# A Two-Helix Face on a CBS Domain-Containing Protein

## The surface being covered

The patch covered by this binder is mixed. Its middle is greasy, formed by a short stretch of strand and the loop residues beside it. Around that lie a helix end with exposed backbone, a pair of serines, and a loop where one lysine sits among acidic residues. The target is a CBS domain-containing protein from Candidatus Desantisbacteria, and the sequence used may be one domain of it. The binder is an 89-residue minibinder.

Target sequence: MGGVISVHLDDLVRIVAQTLNQNRIHAVSVVTKDGAVVGVISEIDVIGAIDEDIDTLKAEDIMCSSCIRTITPQSPLIEAAKMMREIKCHRLLIMGEDAKDDVAVGVLSASDIVAEMAKNN

Starting binder sequence: PSEEEILKTLLNWLFAAHDYYAKEEGGKKQARKVMIKIVDVRQVFKKSSSLEEAIERLRNAPGFEKLKKIAEDFPTPESRVFVEYFVNN

The two are predicted to dock like this:
């Protein structure tokens, strides 16, 4: 997995929606000015703000902080799948192993797990 | 205990607190605030070259009172490490 497309905590929700649409992606990470990951925003989170003023509301106000359930590249797939079910997230951020490292190195999606399950043994 | 061991202990505490708030009805806003504190703690340790420096930086950081409140509201063995190293000394 390559880099993760992100928005800043204080970006307006309109900017988040534009980022998702322009990049043709379904989720973005939310980062601080230093690039530290604090949350994830998916399309459903943006839709949840349809009754809000998205030129005032910020990424921080709608993000899911629970989806920052980091797994390492070495984590078993079944552990990731169980985590997704438990927290009801469709994506988990893959983090580095350094405790001080708060930058995501990739994203694991439910689609990735389903694709792996579809493979012959 | 090393600087890295103390950081891991603090992060375990704060993630547990985050999970507690995230499961509460209407607790997502508080969970988001805890996640931001997790990042703040990591940044303090990242900028510090010793445990003593990390303690001083964290005591003087904005939001230190919030960390103390979390320790009072969500006490664990790990939060006692926070109190011992960062509050009492």
């Amino acid at each position: 997995m390559g880099g993760v497309i992100s928005v800043h905590l204080d970006d307006l929700v309109r900017i988040v929606a534009q980022t998702l649409n322009q990049n043709r992606i379904h989720a973005v990470s939310v980062v601080t000015k230093d690039g530290a990951v604090v949350g994830v925003i998916s399309e459903i989170d943006v839709i949840g703000a349809i009754d809000e003023d998205i030129d005032t509301l910020k990424a921080e106000d709608i993000m899911c902080s629970s989806c920052i359930r980091t797994i390492t590249p070495q984590s078993p797939l079944i552990e990731a799948a169980k985590m997704m079910r438990e927290i009801k997230c469709h994506r988990l951020l893959i983090m580095g192993e350094d405790a001080k490292d708060d930058v995501a190195v990739g994203v694991l999606s439910a689609s990735d797990i389903v694709a792996e399950m579809a493979k012959n043994n | 205990p090393s600087e890295e061991e103390i950081l891991k202990t603090l992060l375990n505490w704060l993630f547990a607190a985050h999970d507690y708030y995230a499961k509460e009805e209407g607790g997502k806003k508080q969970a988001r605030k805890v996640m931001i504190k997790i990042v703040d703690v990591r940044q303090v340790f990242k900028k510090s070259s010793s445990l003593e420096e990390a303690i001083e930086r964290l005591r003087n950081a904005p939001g230190f009172e919030k960390l103390k409140k979390i320790a009072e509201d969500f006490p664990t063995p790990e939060s006692r490490v926070f109190v011992e190293y960062f509050v009492n000394n």

The structures described here are computer models, and each mutant's effect was likewise predicted from its modelled interface; nothing was measured in a laboratory.

In the starting model, two binder helices faced the target. On helix 1, E3 formed a salt bridge with the target's K100, D19 formed one with the target's R69, and H18 hydrogen-bonded to the target's S65. On helix 2, R32 hydrogen-bonded to the backbone of the target's D61 and M63, M35 and V39 covered the target's V38, and R42 and Q43 reached the loop from A99 to D102. Each mutant below is compared with the working design, meaning the best design up to that point.

## The K100 loop, reached from both helices

The first mutant was F15L/K46R, with one mutation on each helix. It outperformed the starting design in silico, and both mutations were carried forward. Binder F15, on helix 1, had only grazed the target's I68 and R69, and L15 made no steady contact. On helix 2, K46 had skimmed the target's K100, whereas R46 hydrogen-bonded to that residue's backbone and formed a salt bridge with the target's D102. Nearby, Q43 lost its hydrogen bond to D102 and F45 its backbone hydrogen bond to K100. Arginine's charge plausibly suits the acidic D102, but the two mutations came together, so neither can be credited alone.

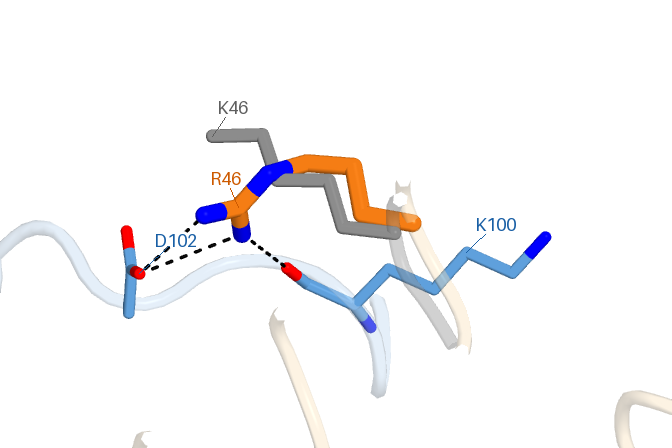
The K46R mutation beside the target's K100 and D102, with the old side chain in gray, the new one in orange and the target's residues in blue. Dashes in these pictures mark polar contacts in a single prediction; the text counts only contacts that most of the models share.

Next came E3L, near the start of helix 1. This mutant was predicted to be harmful, and the working design stayed as it was. E3 had paired its negative charge with the target's K100, while L3 merely skimmed that lysine. Binder residues L7, K8 and R42 also lost their contact with the target's A99, although I36 gained one with V38. A likely reason is that leucine has no charge to offer a lysine.

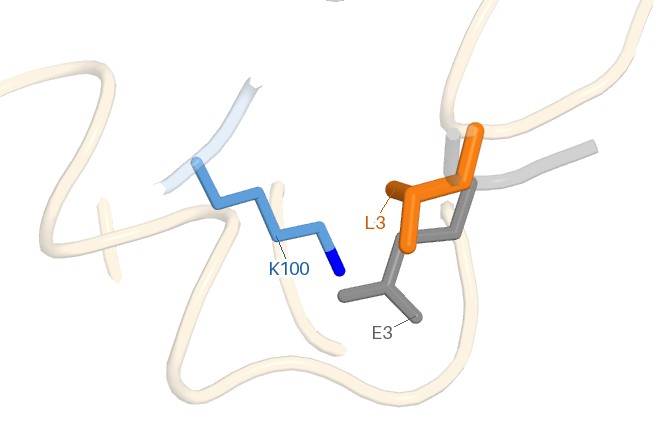
The E3L mutation beside the target's K100.

## The S66 edge and the acidic loop

The A22L mutation lies toward the end of helix 1, by the target's S66. The mutant underperformed by a wide margin in silico and was set aside. A22 had made only light contact with S66. With L22 the model gave no placement of the binder that could be trusted, so there were no new contacts to read. The added bulk may have been too much for a spot that had held a very small side chain.

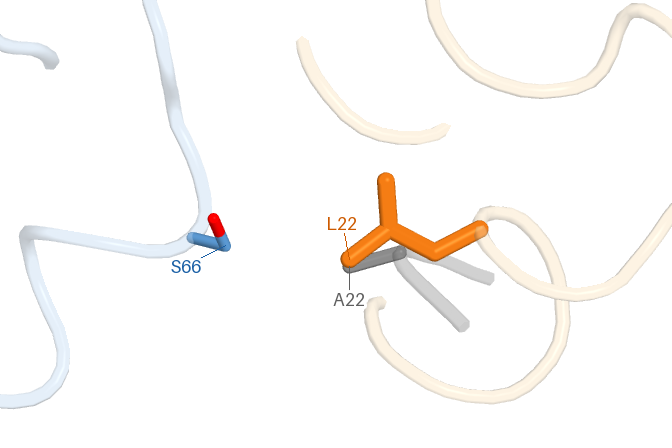
The A22L mutation beside the target's S66.

The R42L mutation was made on helix 2, facing the acidic loop. It was predicted to be severely damaging, and R42 was kept. In the working design, R42 hydrogen-bonded to the backbone of the target's A99 and D101 and lay against A99, K100 and D102. The leucine mutant had no reliable modelled position. Leucine can neither hydrogen-bond through its side chain nor carry a charge, which probably matters beside so much exposed backbone and acid.

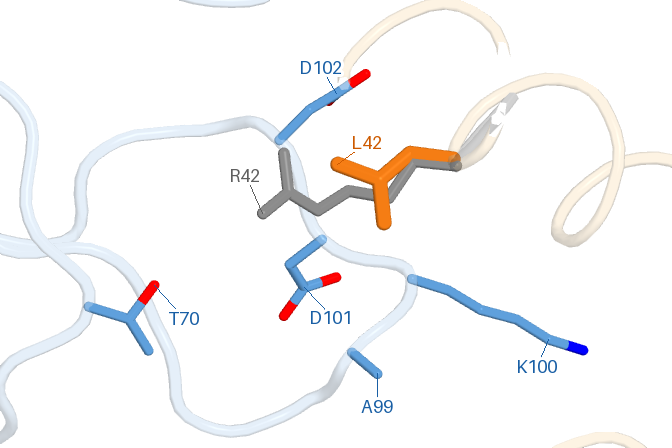
The R42L mutation laid onto the earlier design's pose, with the target's T70, A99, K100, D101 and D102.

## Along helix 2 to its far end

K37R was a mutation on helix 2, at a position with no steady contact to the target. The mutant was predicted to be advantageous, and R37 joined the working design. R37 did not touch the target either. Elsewhere, the binder's E3 lost its salt bridge with K100, and L7 lost its contacts with A99 and K100. The contacts therefore do not explain the gain. They also show that the modelled E3 salt bridge could disappear without a predicted penalty.

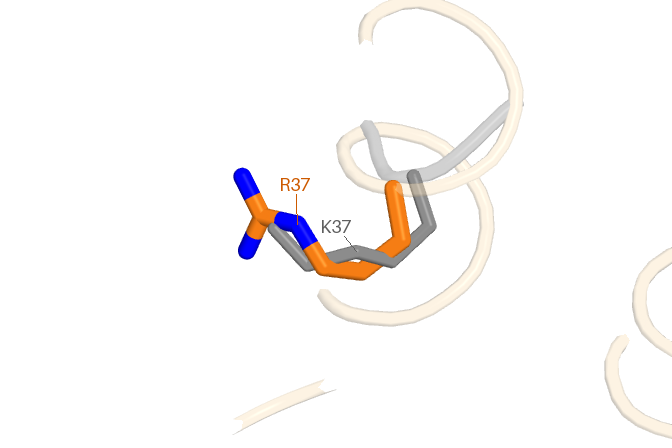
The K37R mutation, with no target residue close enough to be drawn.

The double mutant V39S/R46Q changed two helix 2 positions. It was predicted to be tolerated, scarcely different from the working design, and was not carried forward. V39 had sat against the target's V38, while S39 only brushed T32, A36 and V38. R46, which in this model no longer did more than skim K100, gave way to a glutamine that hydrogen-bonded to the K100 backbone and to D102. Binder L7 and L11 gained contacts on the same loop, but R42 lost a salt bridge with D102. Losses and gains may have offset each other, though the pair cannot be separated.

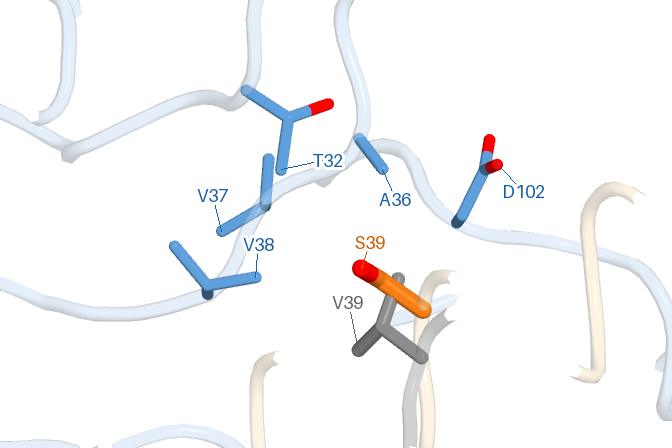
The V39S mutation beside the target's T32, A36, V37, V38 and D102.

R46K then put the original lysine back at position 46 alone, near the end of helix 2. The mutant underperformed in silico, so R46 remained. Both side chains merely skimmed the target's K100, and both are positively charged, so the listed contacts give no reason for the difference. Still, the result isolates this position. In this later design arginine was predicted to be better than lysine, which suggests that K46R had contributed to the first gain, while the share due to F15L stayed unknown.

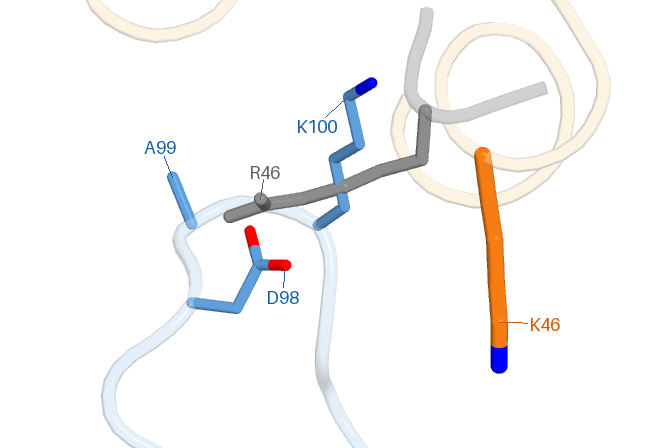
The R46K mutation beside the target's D98, A99 and K100.

## The middle of helix 1 and the helix-end backbone

L15E returned to the middle of helix 1, to a position already changed once. The mutant was predicted to be helpful, and E15 entered the working design. Neither L15 nor E15 made steady contact with the target. The change swapped a greasy side chain for a charged one, but nothing at the interface shows why that should help.

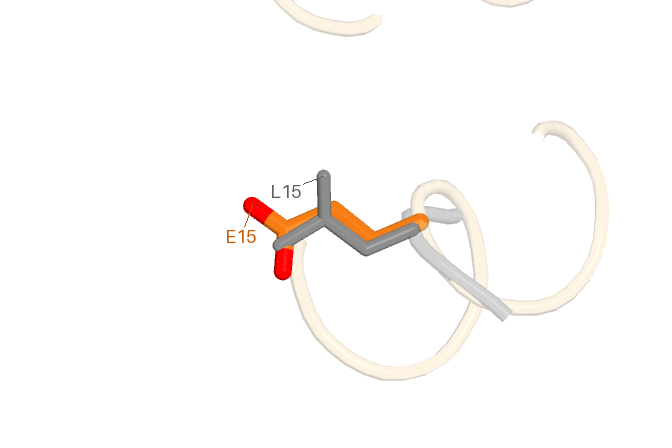
The L15E mutation, with no target residue close enough to be drawn.

R32F was a mutation at the beginning of the helix 2 contact face. It was predicted to be severely harmful, and R32 was retained. That arginine hydrogen-bonded to the backbone of the target's D61 and M63 while resting on I62 and M63. No dependable placement was found for the phenylalanine mutant. An aromatic ring could cover the greasy I62 and M63, but it cannot replace side-chain hydrogen bonds to the backbone, which is the likeliest reason.

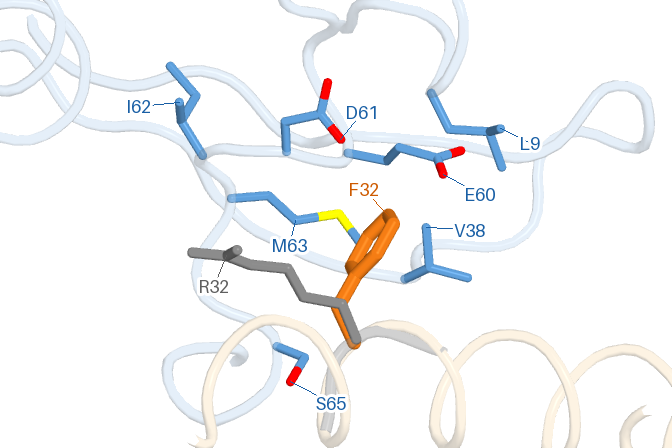
The R32F mutation laid onto the earlier design's pose, with the target's L9, V38, E60, D61, I62, M63 and S65.

## S66, the V38 patch and D34

A22S placed a small polar side chain opposite the target's S66. It was predicted to be harmless, with no real difference from the working design, which kept its alanine. Both A22 and S22 touched S66 only lightly. Serine is barely larger than alanine, so the fit probably changed little.

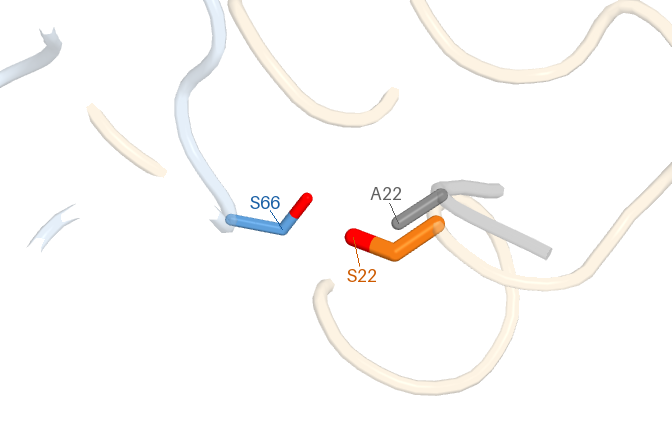
The A22S mutation beside the target's S66.

I36F enlarged a greasy side chain in the middle of helix 2. The mutant underperformed heavily in silico, and I36 stayed. Isoleucine had rested against the target's L9 and V38. With F36 the model no longer settled on a credible arrangement. Both side chains are hydrophobic, so the larger size of the aromatic ring is the more likely problem.

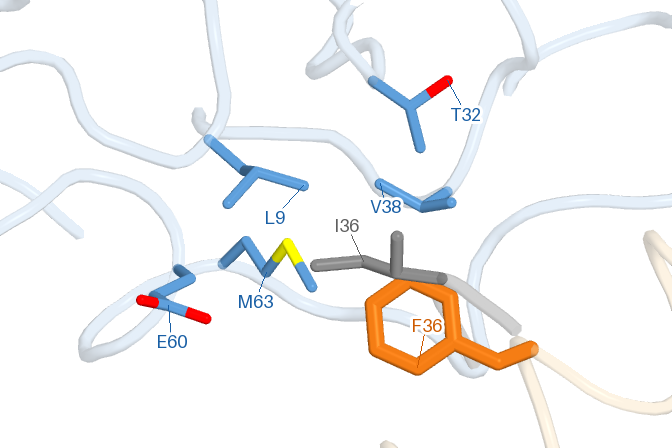
The I36F mutation beside the target's L9, T32, V38, E60 and M63.

Q43R changed a helix 2 residue facing the target's D34. The mutant outperformed the working design in silico, and R43 was carried forward. Q43 had hydrogen-bonded to D34, whereas R43 both lay against that aspartate and formed a salt bridge with it. The binder's V39 also gained contact with the target's D102. A positive charge opposite an acidic residue is a natural explanation.

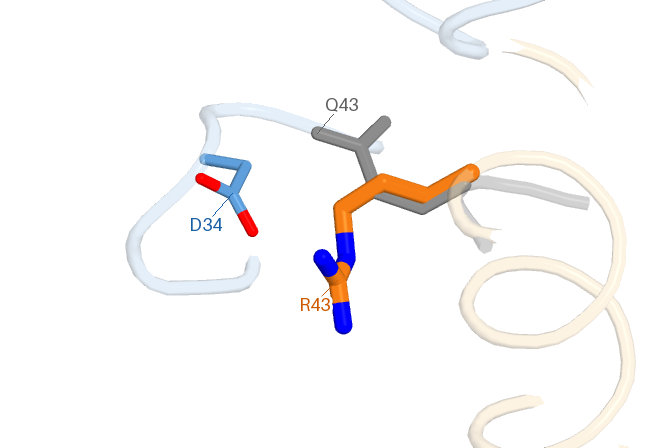
The Q43R mutation beside the target's D34.

## S66 once more, and the D61–M63 backbone

A22K brought a long, charged side chain to the S66 edge. It was predicted to be damaging, though less so than leucine had been at this position, and A22 was kept. K22 lay more fully against the target's S66 than alanine had, so here more contact did not mean a better prediction. Size may again be the issue, since the tiny serine had been tolerated.

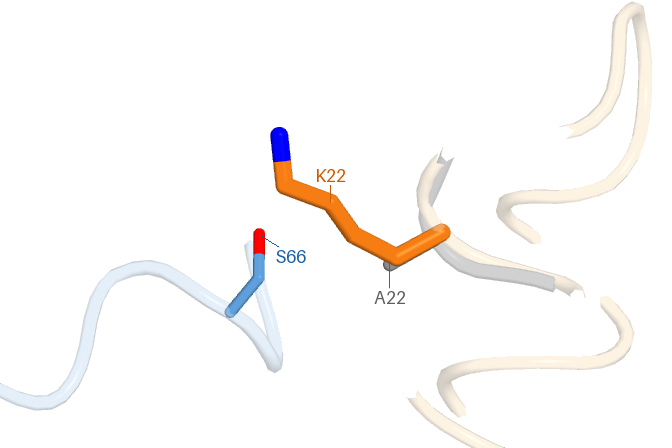
The A22K mutation beside the target's S66.

R32L tested a smaller greasy side chain at the helix-end contact. It was predicted to be severely damaging, and the arginine remained. R32 still hydrogen-bonded to the backbone of the target's D61 and M63 and covered I62 and M63, but the leucine mutant yielded no pose worth interpreting. Like phenylalanine, leucine cannot make those hydrogen bonds.

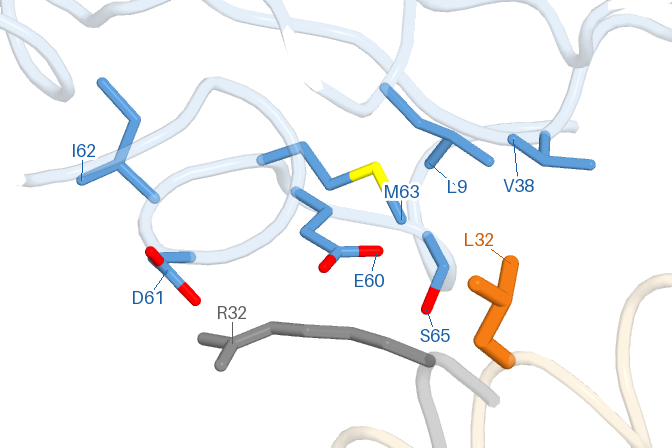
The R32L mutation beside the target's L9, V38, E60, D61, I62, M63 and S65.

A16S/S49K paired a mutation on helix 1 with one in the loop after helix 2. Together they were predicted to be harmless, leaving the outcome essentially unchanged, and neither was adopted. None of the four side chains, old or new, made steady contact with the target, which fits the flat result.

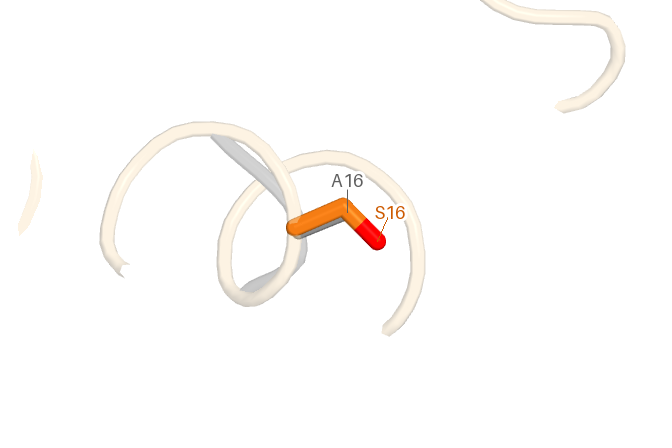
The A16S mutation, with no target residue close enough to be drawn.

R32K kept the positive charge at position 32 but changed its shape. Even so, the mutant fell far behind the working design in silico, and R32 stayed. This time there were contacts to read. K32 hydrogen-bonded to the backbone of the target's E60, D61 and M63 and rested on M63, but no longer on I62. So large a drop is not fully explained by so small a loss. One possibility is that lysine's single charged nitrogen is a poorer substitute for arginine's broad, multi-nitrogen head group.

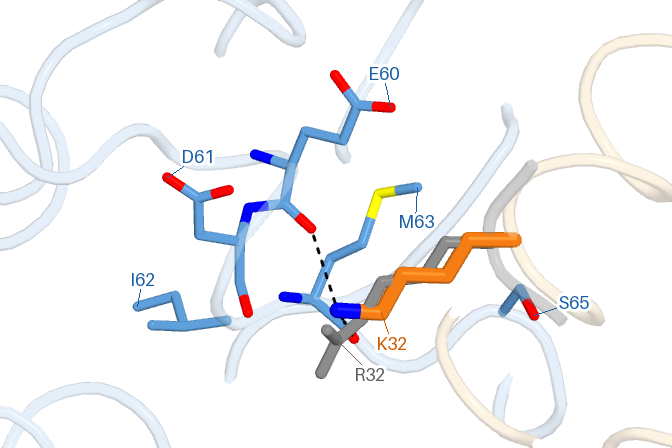
The R32K mutation beside the target's E60, D61, I62, M63 and S65.

## The two aspartates, D34 and D102

R43K exchanged one positive side chain for another opposite the target's D34. It was predicted to be tolerated, about level with the working design, which kept R43. Lysine preserved both the salt bridge and the contact with D34. At this position, charge seems to matter more than the exact head group.

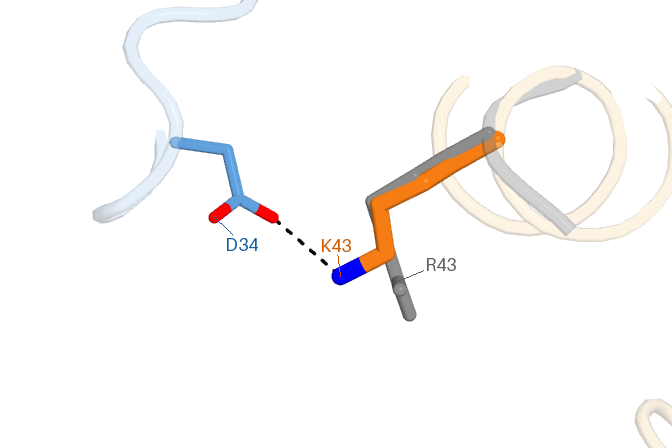
The R43K mutation beside the target's D34.

R42M put a long, flexible but uncharged side chain on helix 2, facing the target's D102. The mutant was predicted to be severely harmful, and R42 was retained. In the working design R42 lay against D102 and formed a salt bridge with it, while M42 left the model without a convincing binding position. Methionine comes closer than leucine to arginine's reach but still lacks its charge, the probable reason both failed in the predictions.

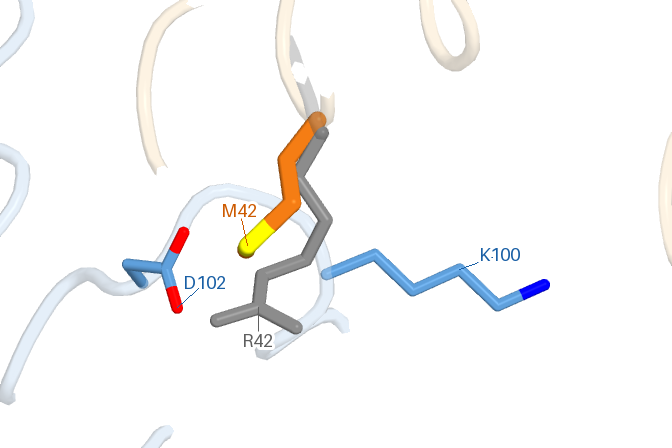
The R42M mutation laid onto the earlier design's pose, with the target's K100 and D102.

## The finished interface

The best design overall was the one that carried E15, R37, R43 and R46, four differences from the start. It was predicted to be far better than the starting design, with a confident modelled interface.

Final binder sequence: PSEEEILKTLLNWLEAAHDYYAKEEGGKKQARKVMIRIVDVRRVFRKSSSLEEAIERLRNAPGFEKLKKIAEDFPTPESRVFVEYFVNN

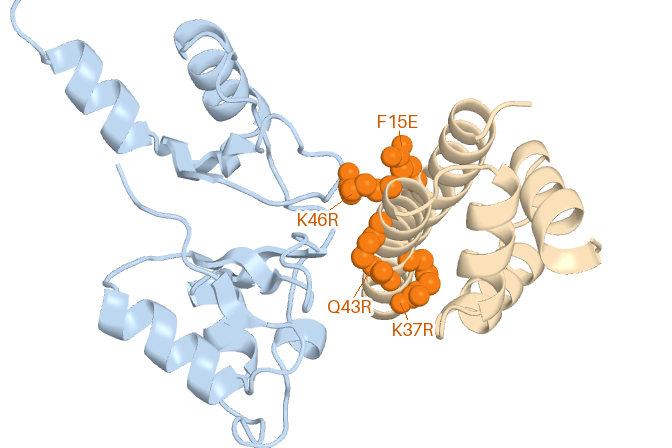
The whole final complex, with the target in pale blue, the binder in pale orange and the side chains that differ from the start as orange spheres.

## What this target wants from a binder

The predictions favor a helix 2 that does most of the work. At its beginning, position 32 needs arginine, which hydrogen-bonds to the backbone of the target's D61 and M63 and covers I62 and M63. Phenylalanine, leucine and even lysine were all predicted to be far worse there.

In the middle of helix 2, the target's L9 and V38 favor a greasy side chain of moderate size. I36 filled that role, and phenylalanine was predicted to be far too much. M35 and V39 also covered V38 in the final model, but M35 was never varied, and V39 was changed only alongside R46, so its own importance remains open.

Further along, the target's acidic residues favor positive charge. Position 42 needs its arginine by D102, since neither leucine nor methionine was a workable stand-in. Position 43 favors arginine or lysine opposite D34, both predicted to be better than glutamine. Position 46 favors arginine over lysine near K100. Glutamine there was tolerated only in company with V39S, so its separate effect is unknown.

On helix 1, position 22 should stay small beside the target's S66: alanine and serine were equivalent, while lysine and leucine were unfavorable. E3 is better kept than replaced by leucine, even though its salt bridge with K100 is absent from the final model. H18 contacted S65 and S66 there but was never tested. The gains from R37 and E15 came without target contacts, so they are worth keeping but not worth turning into rules about this surface.

Above all, the predictions warn against trading the arginines at 32 and 42 for greasy side chains, and against adding bulk at positions 22 and 36.